# Changes to a minibinder against an LSM domain-containing protein

The target is an LSM domain-containing protein from Bacillales.

Target sequence: MAELLSSYIGRQIEVYLPNQFLEGTLLSVGDNSFLLAVRNGSYVDPAETLTIFYENVEAVRVLSLATA

Starting binder sequence: PSEYSILVFAKVKGPGGQDVIINFPLDLGKPLANLSSEELEEAEEKYEETMEAYDELIEEAESEDDKRRIRRAKRITRDAFREFREAVREAQQ

The two are predicted to dock like this:
């Protein structure tokens, strides 16, 4: 899982947990977890950094669309 | 990665309680408007293969909780591919 995510560092990703949905910027990828920067909705507040453990992840979606 | 890519992956319990990763990566390397019919058909084939893999894991899962997790991952993948199809249609008119 870490190898799949590592090429997407810096991208906006969607994380599906058992009872929770998170959306944020992938900051870094570790062996057992990754760091996600999640904005709290305020433009002036710093993003909060969450540690997400792979064992709790049900799915990750990275989708960027370019229409020409 | 290209300007357009899809990655959906899930970690689920397989036979004997082993962790199994299913992923559905599409790295197209070009704008959606430029995809050929052959490239689109190849993406459809990968999608169908992925759906079959989910179905096999659901059938083999030992608990209803494991089945539920796999079914959720399957739905997320299906929804992502539906959005991809819609984006292609809009880009190619």
């Amino acid at each position: 899982m870490a190898e799949l995510l590592s090429s997407y560092i810096g991208r906006q990703i969607e994380v599906y947990l058992p009872n929770q949905f998170l959306e944020g910027t992938l900051l870094s990828v570790g062996d057992n977890s990754f760091l996600l920067a999640v904005r709290n909705g305020s433009y002036v507040d710093p993003a909060e950094t969450l540690t997400i453990f792979y064992e709790n992840v049900e799915a990750v979606r990275v989708l960027s669309l370019a229409t020409a | 990665p290209s300007e357009y890519s899809i990655l959906v992956f899930a970690k689920v319990k397989g036979p004997g309680g082993q962790d199994v990763i299913i992923n559905f990566p599409l790295d197209l390397g070009k704008p959606l408007a430029n995809l050929s019919s052959e490239e689109l058909e190849e993406a459809e084939e990968k999608y169908e293969e992925t759906m079959e893999a989910y179905d096999e894991l659901i059938e083999e899962a030992e608990s209803e909780d494991d089945k539920r997790r796999i079914r959720r991952a399957k739905r997320i993948t299906r929804d992502a591919f539906r959005e991809f199809r819609e984006a292609v249609r809009e880009a190619q008119q």

All structures and binding effects are computed predictions, not experimental measurements.

## The first strand and nearby loops

In round 1, once I6V+L7K+N23R+A73K is made, the binder is predicted to grip the target more loosely than the starting design does. Originally, first-strand I6 rests on target L63, and L7 on target Y8 and V62. The variant cannot be placed reliably, so its contacts are unknown. A charged lysine may suit that nonpolar patch poorly, but the four changes cannot be separated.

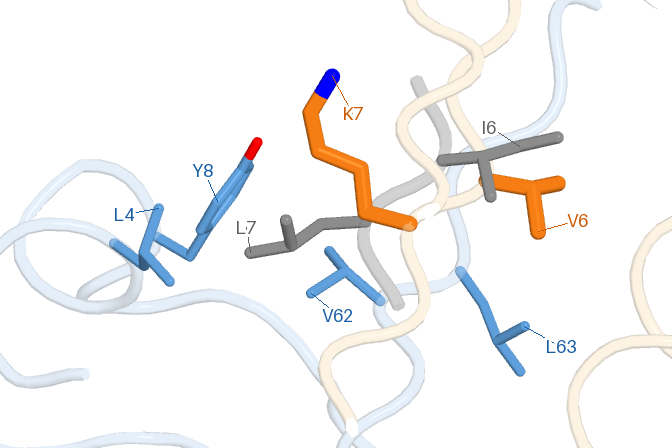
L7K and I6V with target L4, Y8, V62 and L63; in close-ups, old side chains are gray, new ones orange and target residues blue. In every panel, a dashed line is a polar contact in that particular model; the description keeps to bonds found in a majority of the models.

In round 2, G29S, introduced into the starting design, produces no net change in predicted binding. Neither residue at this loop position keeps contact with the target. Contacts from the binder's first strand to target S64 and L65 disappear without evident cost.

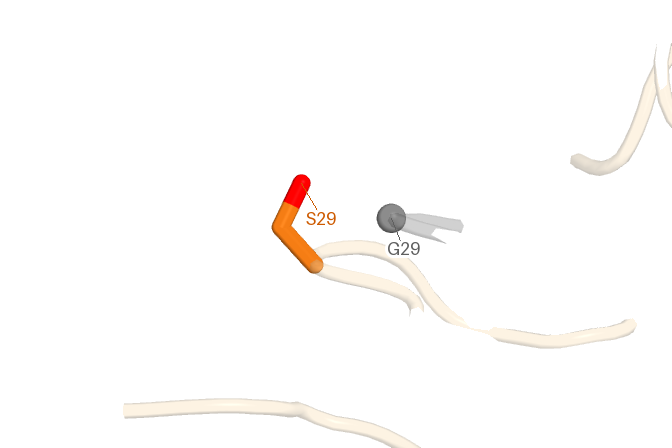
G29S, with no target residue near enough to draw.

The L32R variant of round 3 looks like neither a better nor a worse binder in the predictions. The loop leucine only grazes target A66, and arginine makes no lasting contact, so little appears to be at stake. The starting design stays.

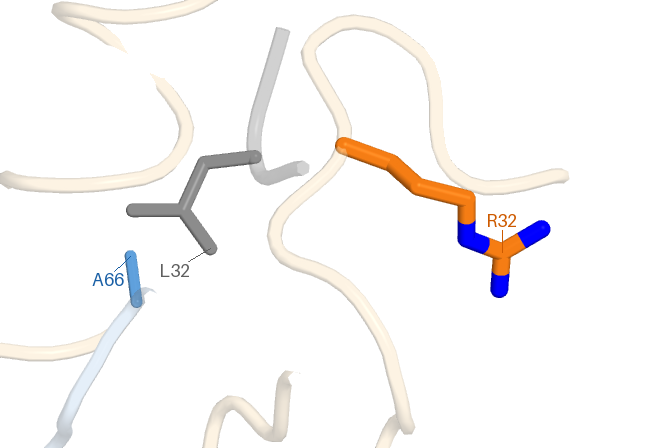
L32R beside target A66.

In round 4, once L7A is made, the binder is predicted to grip more tightly, and this becomes the best design so far. Alanine keeps the backbone hydrogen bond and packing with target V62 but gives up leucine's contact with target Y8. Meanwhile, binder S2 gains a hydrogen bond to target R11, and binder E3 pairs with target L65. The smaller side chain may let the strand settle more comfortably against the target.

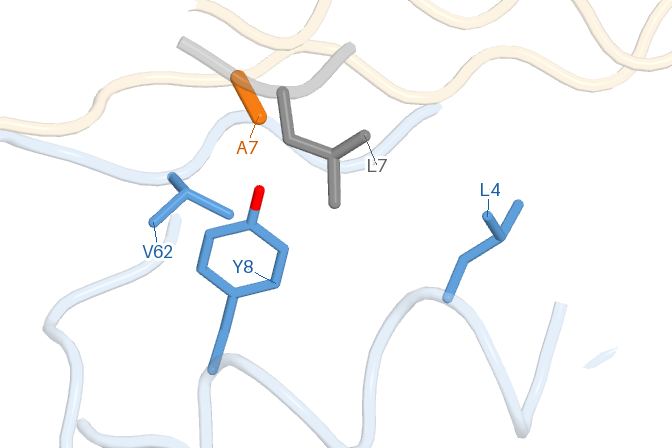
L7A among target L4, Y8 and V62.

Introduced into this design in round 5, S2N+Y4M+N23M+A91L produces a loss in predicted binding and is dropped. Binder position 2 trades its bond to target R11 for backbone pairing with A66, and M4 pairs with target S64, while binder E3 loses its pairing with target L65. Position 23 still touches target L4, and position 91 stays out of contact. The strand seems to realign, though no single change can be blamed.

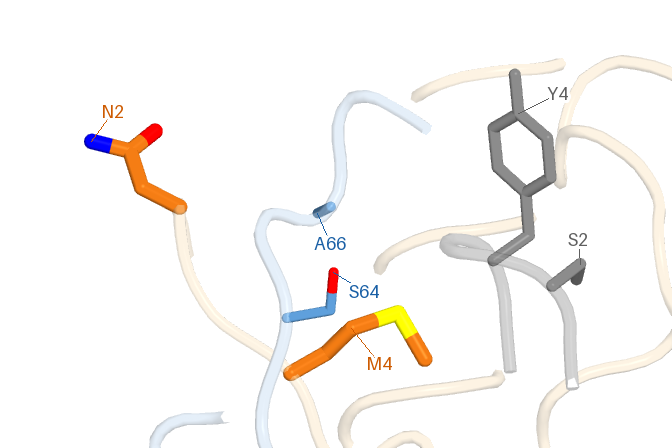
Y4M and S2N with target S64 and A66, the old binder laid onto the new pose.

## The middle of the paired strand

In round 6, the F9I variant looks like a far better binder in the predictions and is carried forward. Like phenylalanine, isoleucine lies against target helix residues L4, L5 and Y8 and forms a backbone hydrogen bond with target V60. These unchanged contacts do not explain the large gain. A compact, branched side chain that favors strands may simply fit this hydrophobic patch better than a ring.

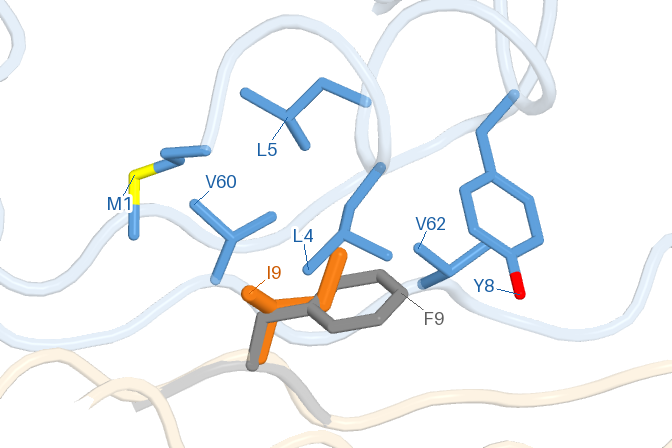
F9I among target M1, L4, L5, Y8, V60 and V62.

Once A7I is made in round 7, the binder is expected to grip far more loosely than the best design so far, so alanine stays. With I9 present, binder A7 touches target Y8 and V62. Isoleucine does too, but binder P1 and S2 lose contacts with target S7, Y8 and R11. Since leucine also trails alanine, room at position 7 is probably limited.

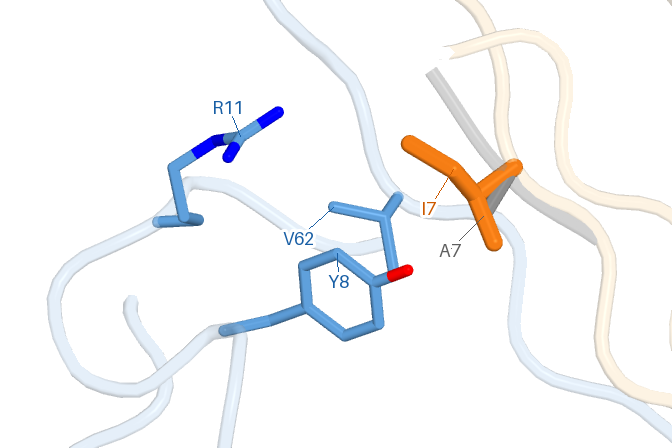
A7I with target Y8, R11 and V62.

In round 8, V8Y produces a large loss in predicted binding. Valine lies against target R61, and tyrosine reaches target A59 as well, but the binder's N-terminus again loses contacts with target S7, Y8 and R11. The bulky ring may disturb the strand's seating by more than the added contact repays.

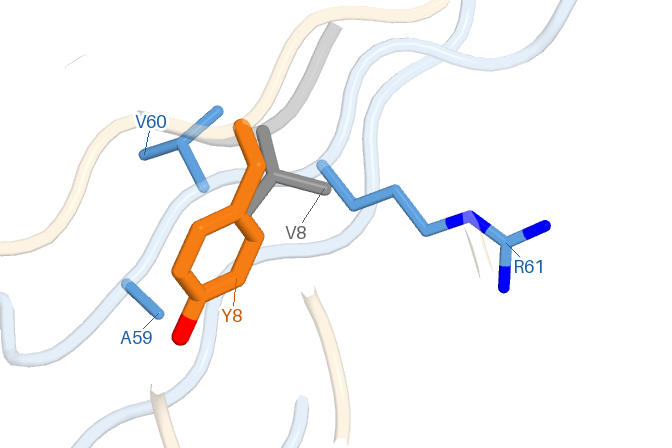
V8Y beside target A59, V60 and R61.

## The face of the second helix

The R69Y variant of round 9 is modelled as a worse binder than the best design so far. Binder R69 donates a hydrogen bond to the backbone of target V57 and leans on target E58, whereas tyrosine keeps only the E58 contact. Losing that bond, along with a positive charge beside an acidic residue, plausibly accounts for the decline.

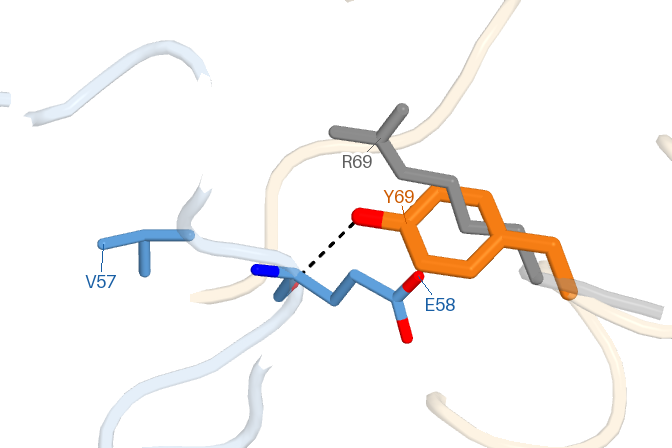
R69Y with target V57 and E58.

In round 10, once E83Y is made, the binder is predicted to grip about as tightly as before. The salt bridge to target R61 gives way to a hydrogen bond with the backbone of target L63 and packing against L63 and L65. The exchange appears even, and the change is not kept.

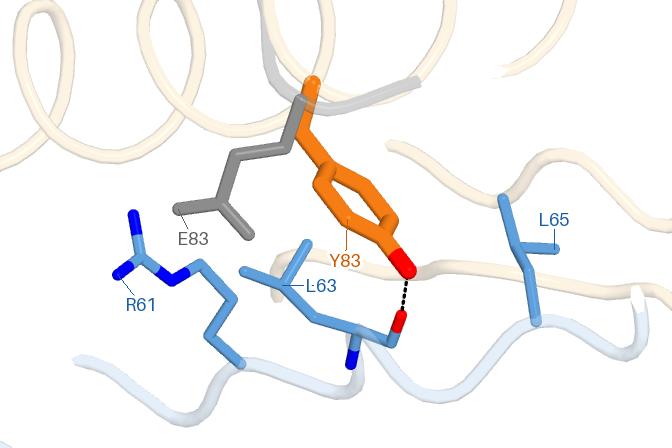
E83Y with target R61, L63 and L65.

Introduced in round 11, E83L produces no net change in computed binding. Leucine gives up the same salt bridge and only brushes target L63 and L65, while contacts along the first strand rearrange. E83 stays, but the two rounds suggest that its charge is dispensable.

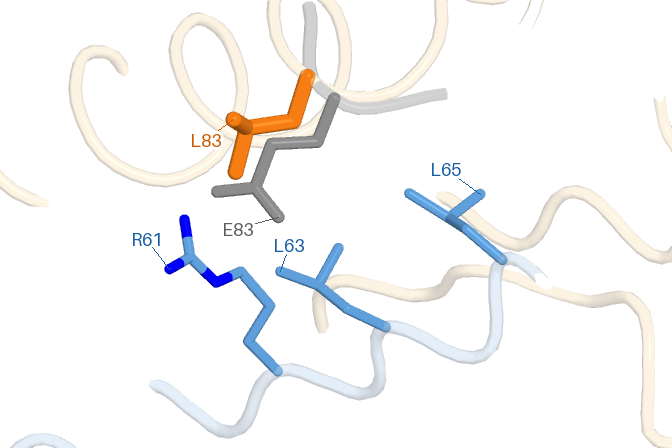
E83L with target R61, L63 and L65.

In round 12, the A80W variant looks like a far worse binder in the predictions. Alanine sits against target R61, yet the much larger tryptophan hardly touches it, and the binder's N-terminal contacts with target S7, Y8 and R11 are lost. There is probably too little space for an indole ring where this helix meets the target.

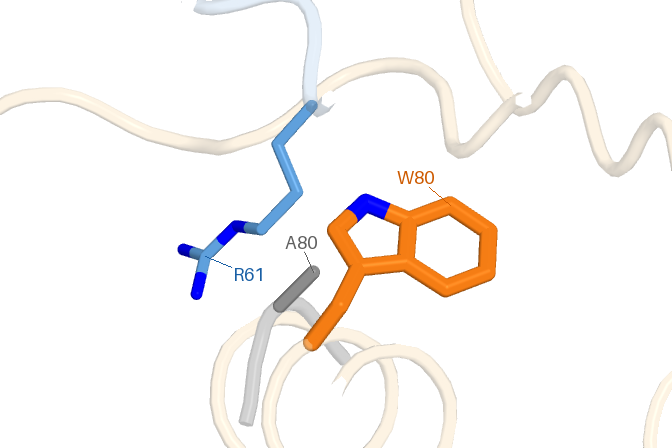
A80W beside target R61.

## The N-terminal segment and the helix near target Y16

Once E3T is made in round 13, the binder is expected to grip more loosely than the best design so far. Binder E3 pairs through its backbone with target L65 and A66 and lies against L65, whereas threonine holds no stable contact. Threonine has the same backbone groups, so the loss may reflect a shift of the whole segment.

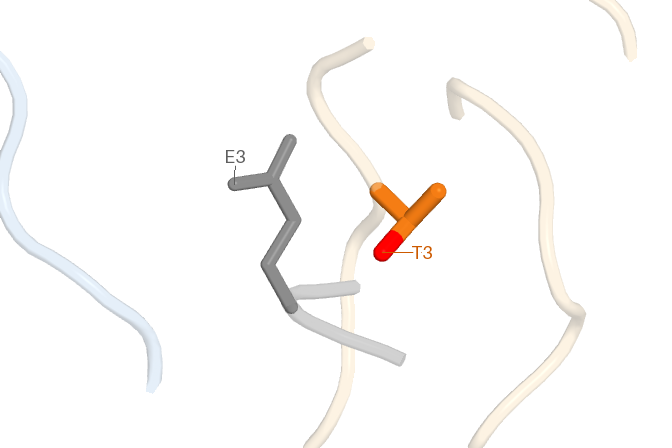
E3T, with the old binder laid onto the new pose and no target residue near enough to draw.

In round 14, E3Y+I6F+L28I+I70A produces a gain in predicted binding, and all four changes are carried forward. Binder Y3 now pairs with target T67 and rests on A68, while F6 touches target S64 as isoleucine did. Binder S2 also bonds to target T67, and binder S5 pairs with target L65. Positions 28 and 70 make no lasting target contact before or after. Pairing further along the target's C-terminal strand may explain the gain, but no change is tested alone.

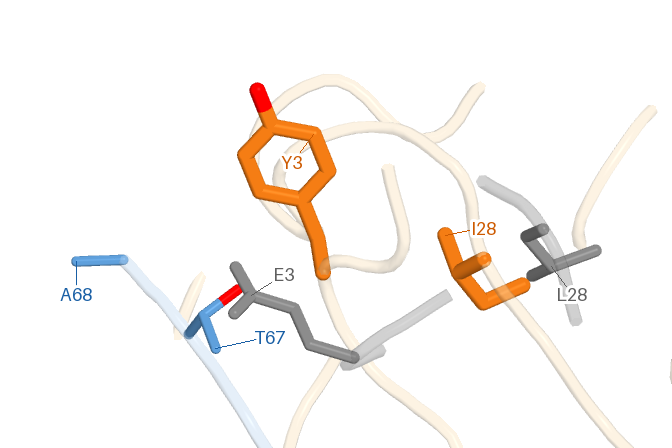
E3Y and L28I with target T67 and A68, the old binder laid onto the new pose.

The R72K variant of round 15 is modelled as neither better nor worse than this new design. On the second helix, lysine reproduces arginine's packing against target Y16, its hydrogen bond to the L17 backbone and its salt bridge with E58. Either long, positive side chain seems adequate, and R72 stays.

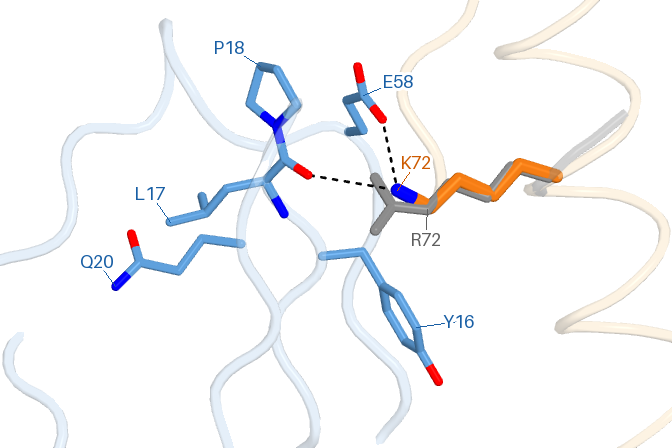
R72K among target Y16, L17, P18, Q20 and E58.

In round 16, once Y3L+F6P+E39D+S63D is made, the binder is predicted to grip far more loosely. Binder L3 and P6 only skim the target, and backbone pairing with target T67 and L65 is lost. Binder positions 39 and 63 remain out of contact. Proline lacks an amide hydrogen and tends to break strands, which makes it a likely cause, although its effect is not isolated.

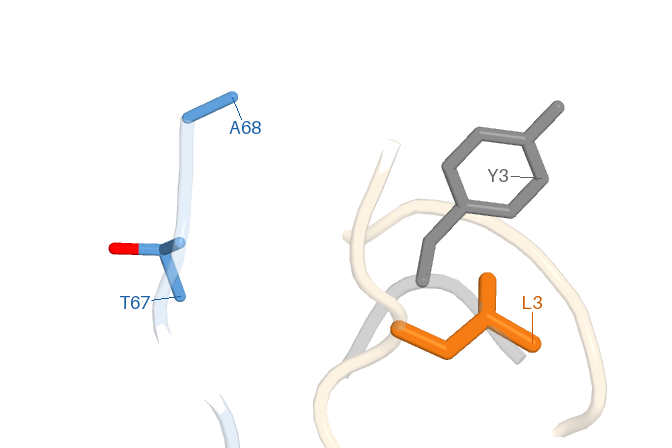
Y3L with target T67 and A68.

Introduced into the best design so far in round 17, F6M produces no net change in predicted binding and is not kept. Methionine lies against target S64 just as phenylalanine does, although binder Y4 loses its contact with target A66. An aromatic ring appears unnecessary at position 6.

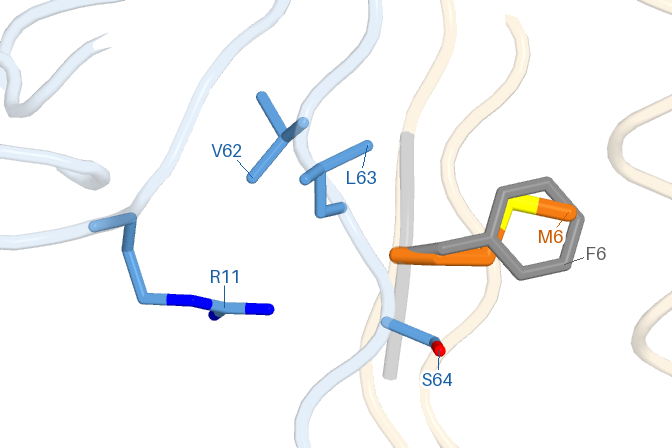
F6M with target R11, V62, L63 and S64.

In round 18, the R72F variant looks like neither a better nor a worse binder in the predictions. Phenylalanine keeps the packing against target Y16 but gives up the polar links to target L17 and E58. R72 is retained, though covering Y16, which all three residues tried here do, may matter more than charge.

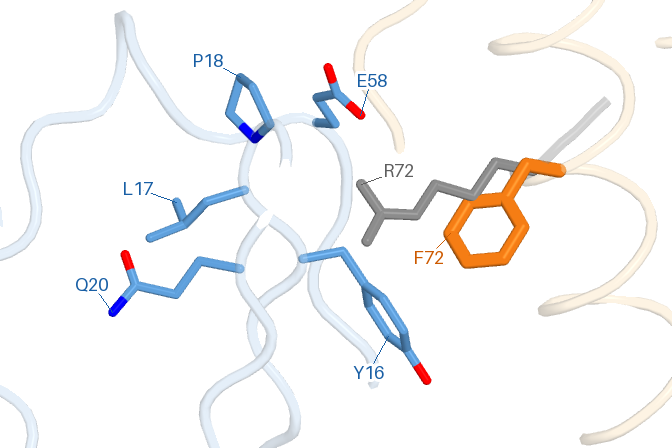
R72F among target Y16, L17, P18, Q20 and E58.

Once Y3Q+S5Y+F6T+A7V is made in round 19, the binder is expected to grip far more loosely than the best design so far. Binder Q3 loses hold of target T67 and A68, Y5 pairs with target S64 instead of L65, and T6 bonds to the backbone of target V62. Binder V7 keeps alanine's contacts. Shifted pairing and extra bulk at position 7 may both contribute, but their shares are unknown.

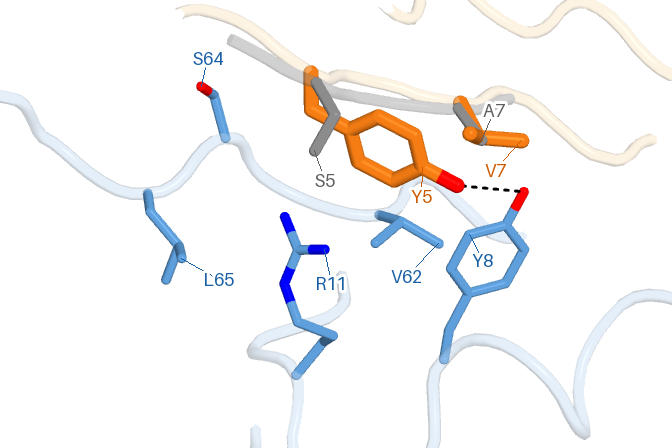
S5Y and A7V with target Y8, R11, V62, S64 and L65.

## The whole interface

The best design overall is that of round 14, carrying E3Y+I6F+L7A+F9I+L28I+I70A. It is predicted to bind far better than the starting design, and its interface is modelled with confidence.

Final binder sequence: PSYYSFAVIAKVKGPGGQDVIINFPLDIGKPLANLSSEELEEAEEKYEETMEAYDELIEEAESEDDKRRARRAKRITRDAFREFREAVREAQQ

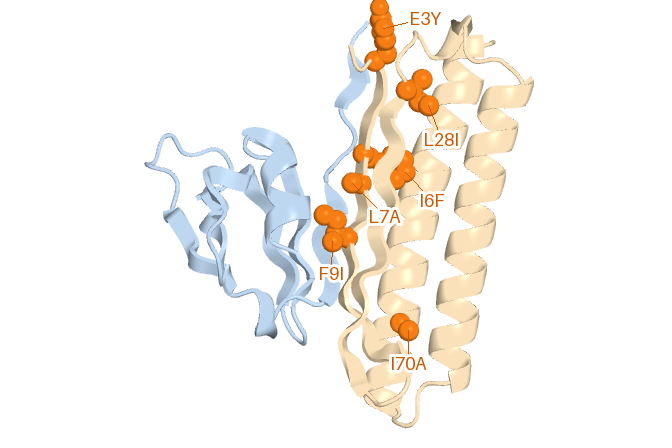
The final complex, with the target pale blue, the binder pale orange and side chains that differ from the start as orange spheres.

The predictions favor a binder strand that pairs, backbone to backbone, along the target from E58 to T67. The clearest side-chain preferences are a small alanine at binder position 7, against target Y8 and V62, and isoleucine over phenylalanine at position 9, against target L4 and L5. Between them, compact V8 suits target R61. Binder Y3 and F6 belong to a favorable set of changes that extends the pairing, with methionine serving equally well at position 6.

On the second helix, the predictions favor a small residue at position 80 beside target R61, arginine at 69 near target V57 and E58, and a side chain at 72 that covers target Y16. Position 83 tolerates acidic, aromatic or aliphatic residues. They disfavor added bulk at binder positions 7, 8 and 80, changes that loosen the N-terminal pairing and, less certainly, proline within the paired strand.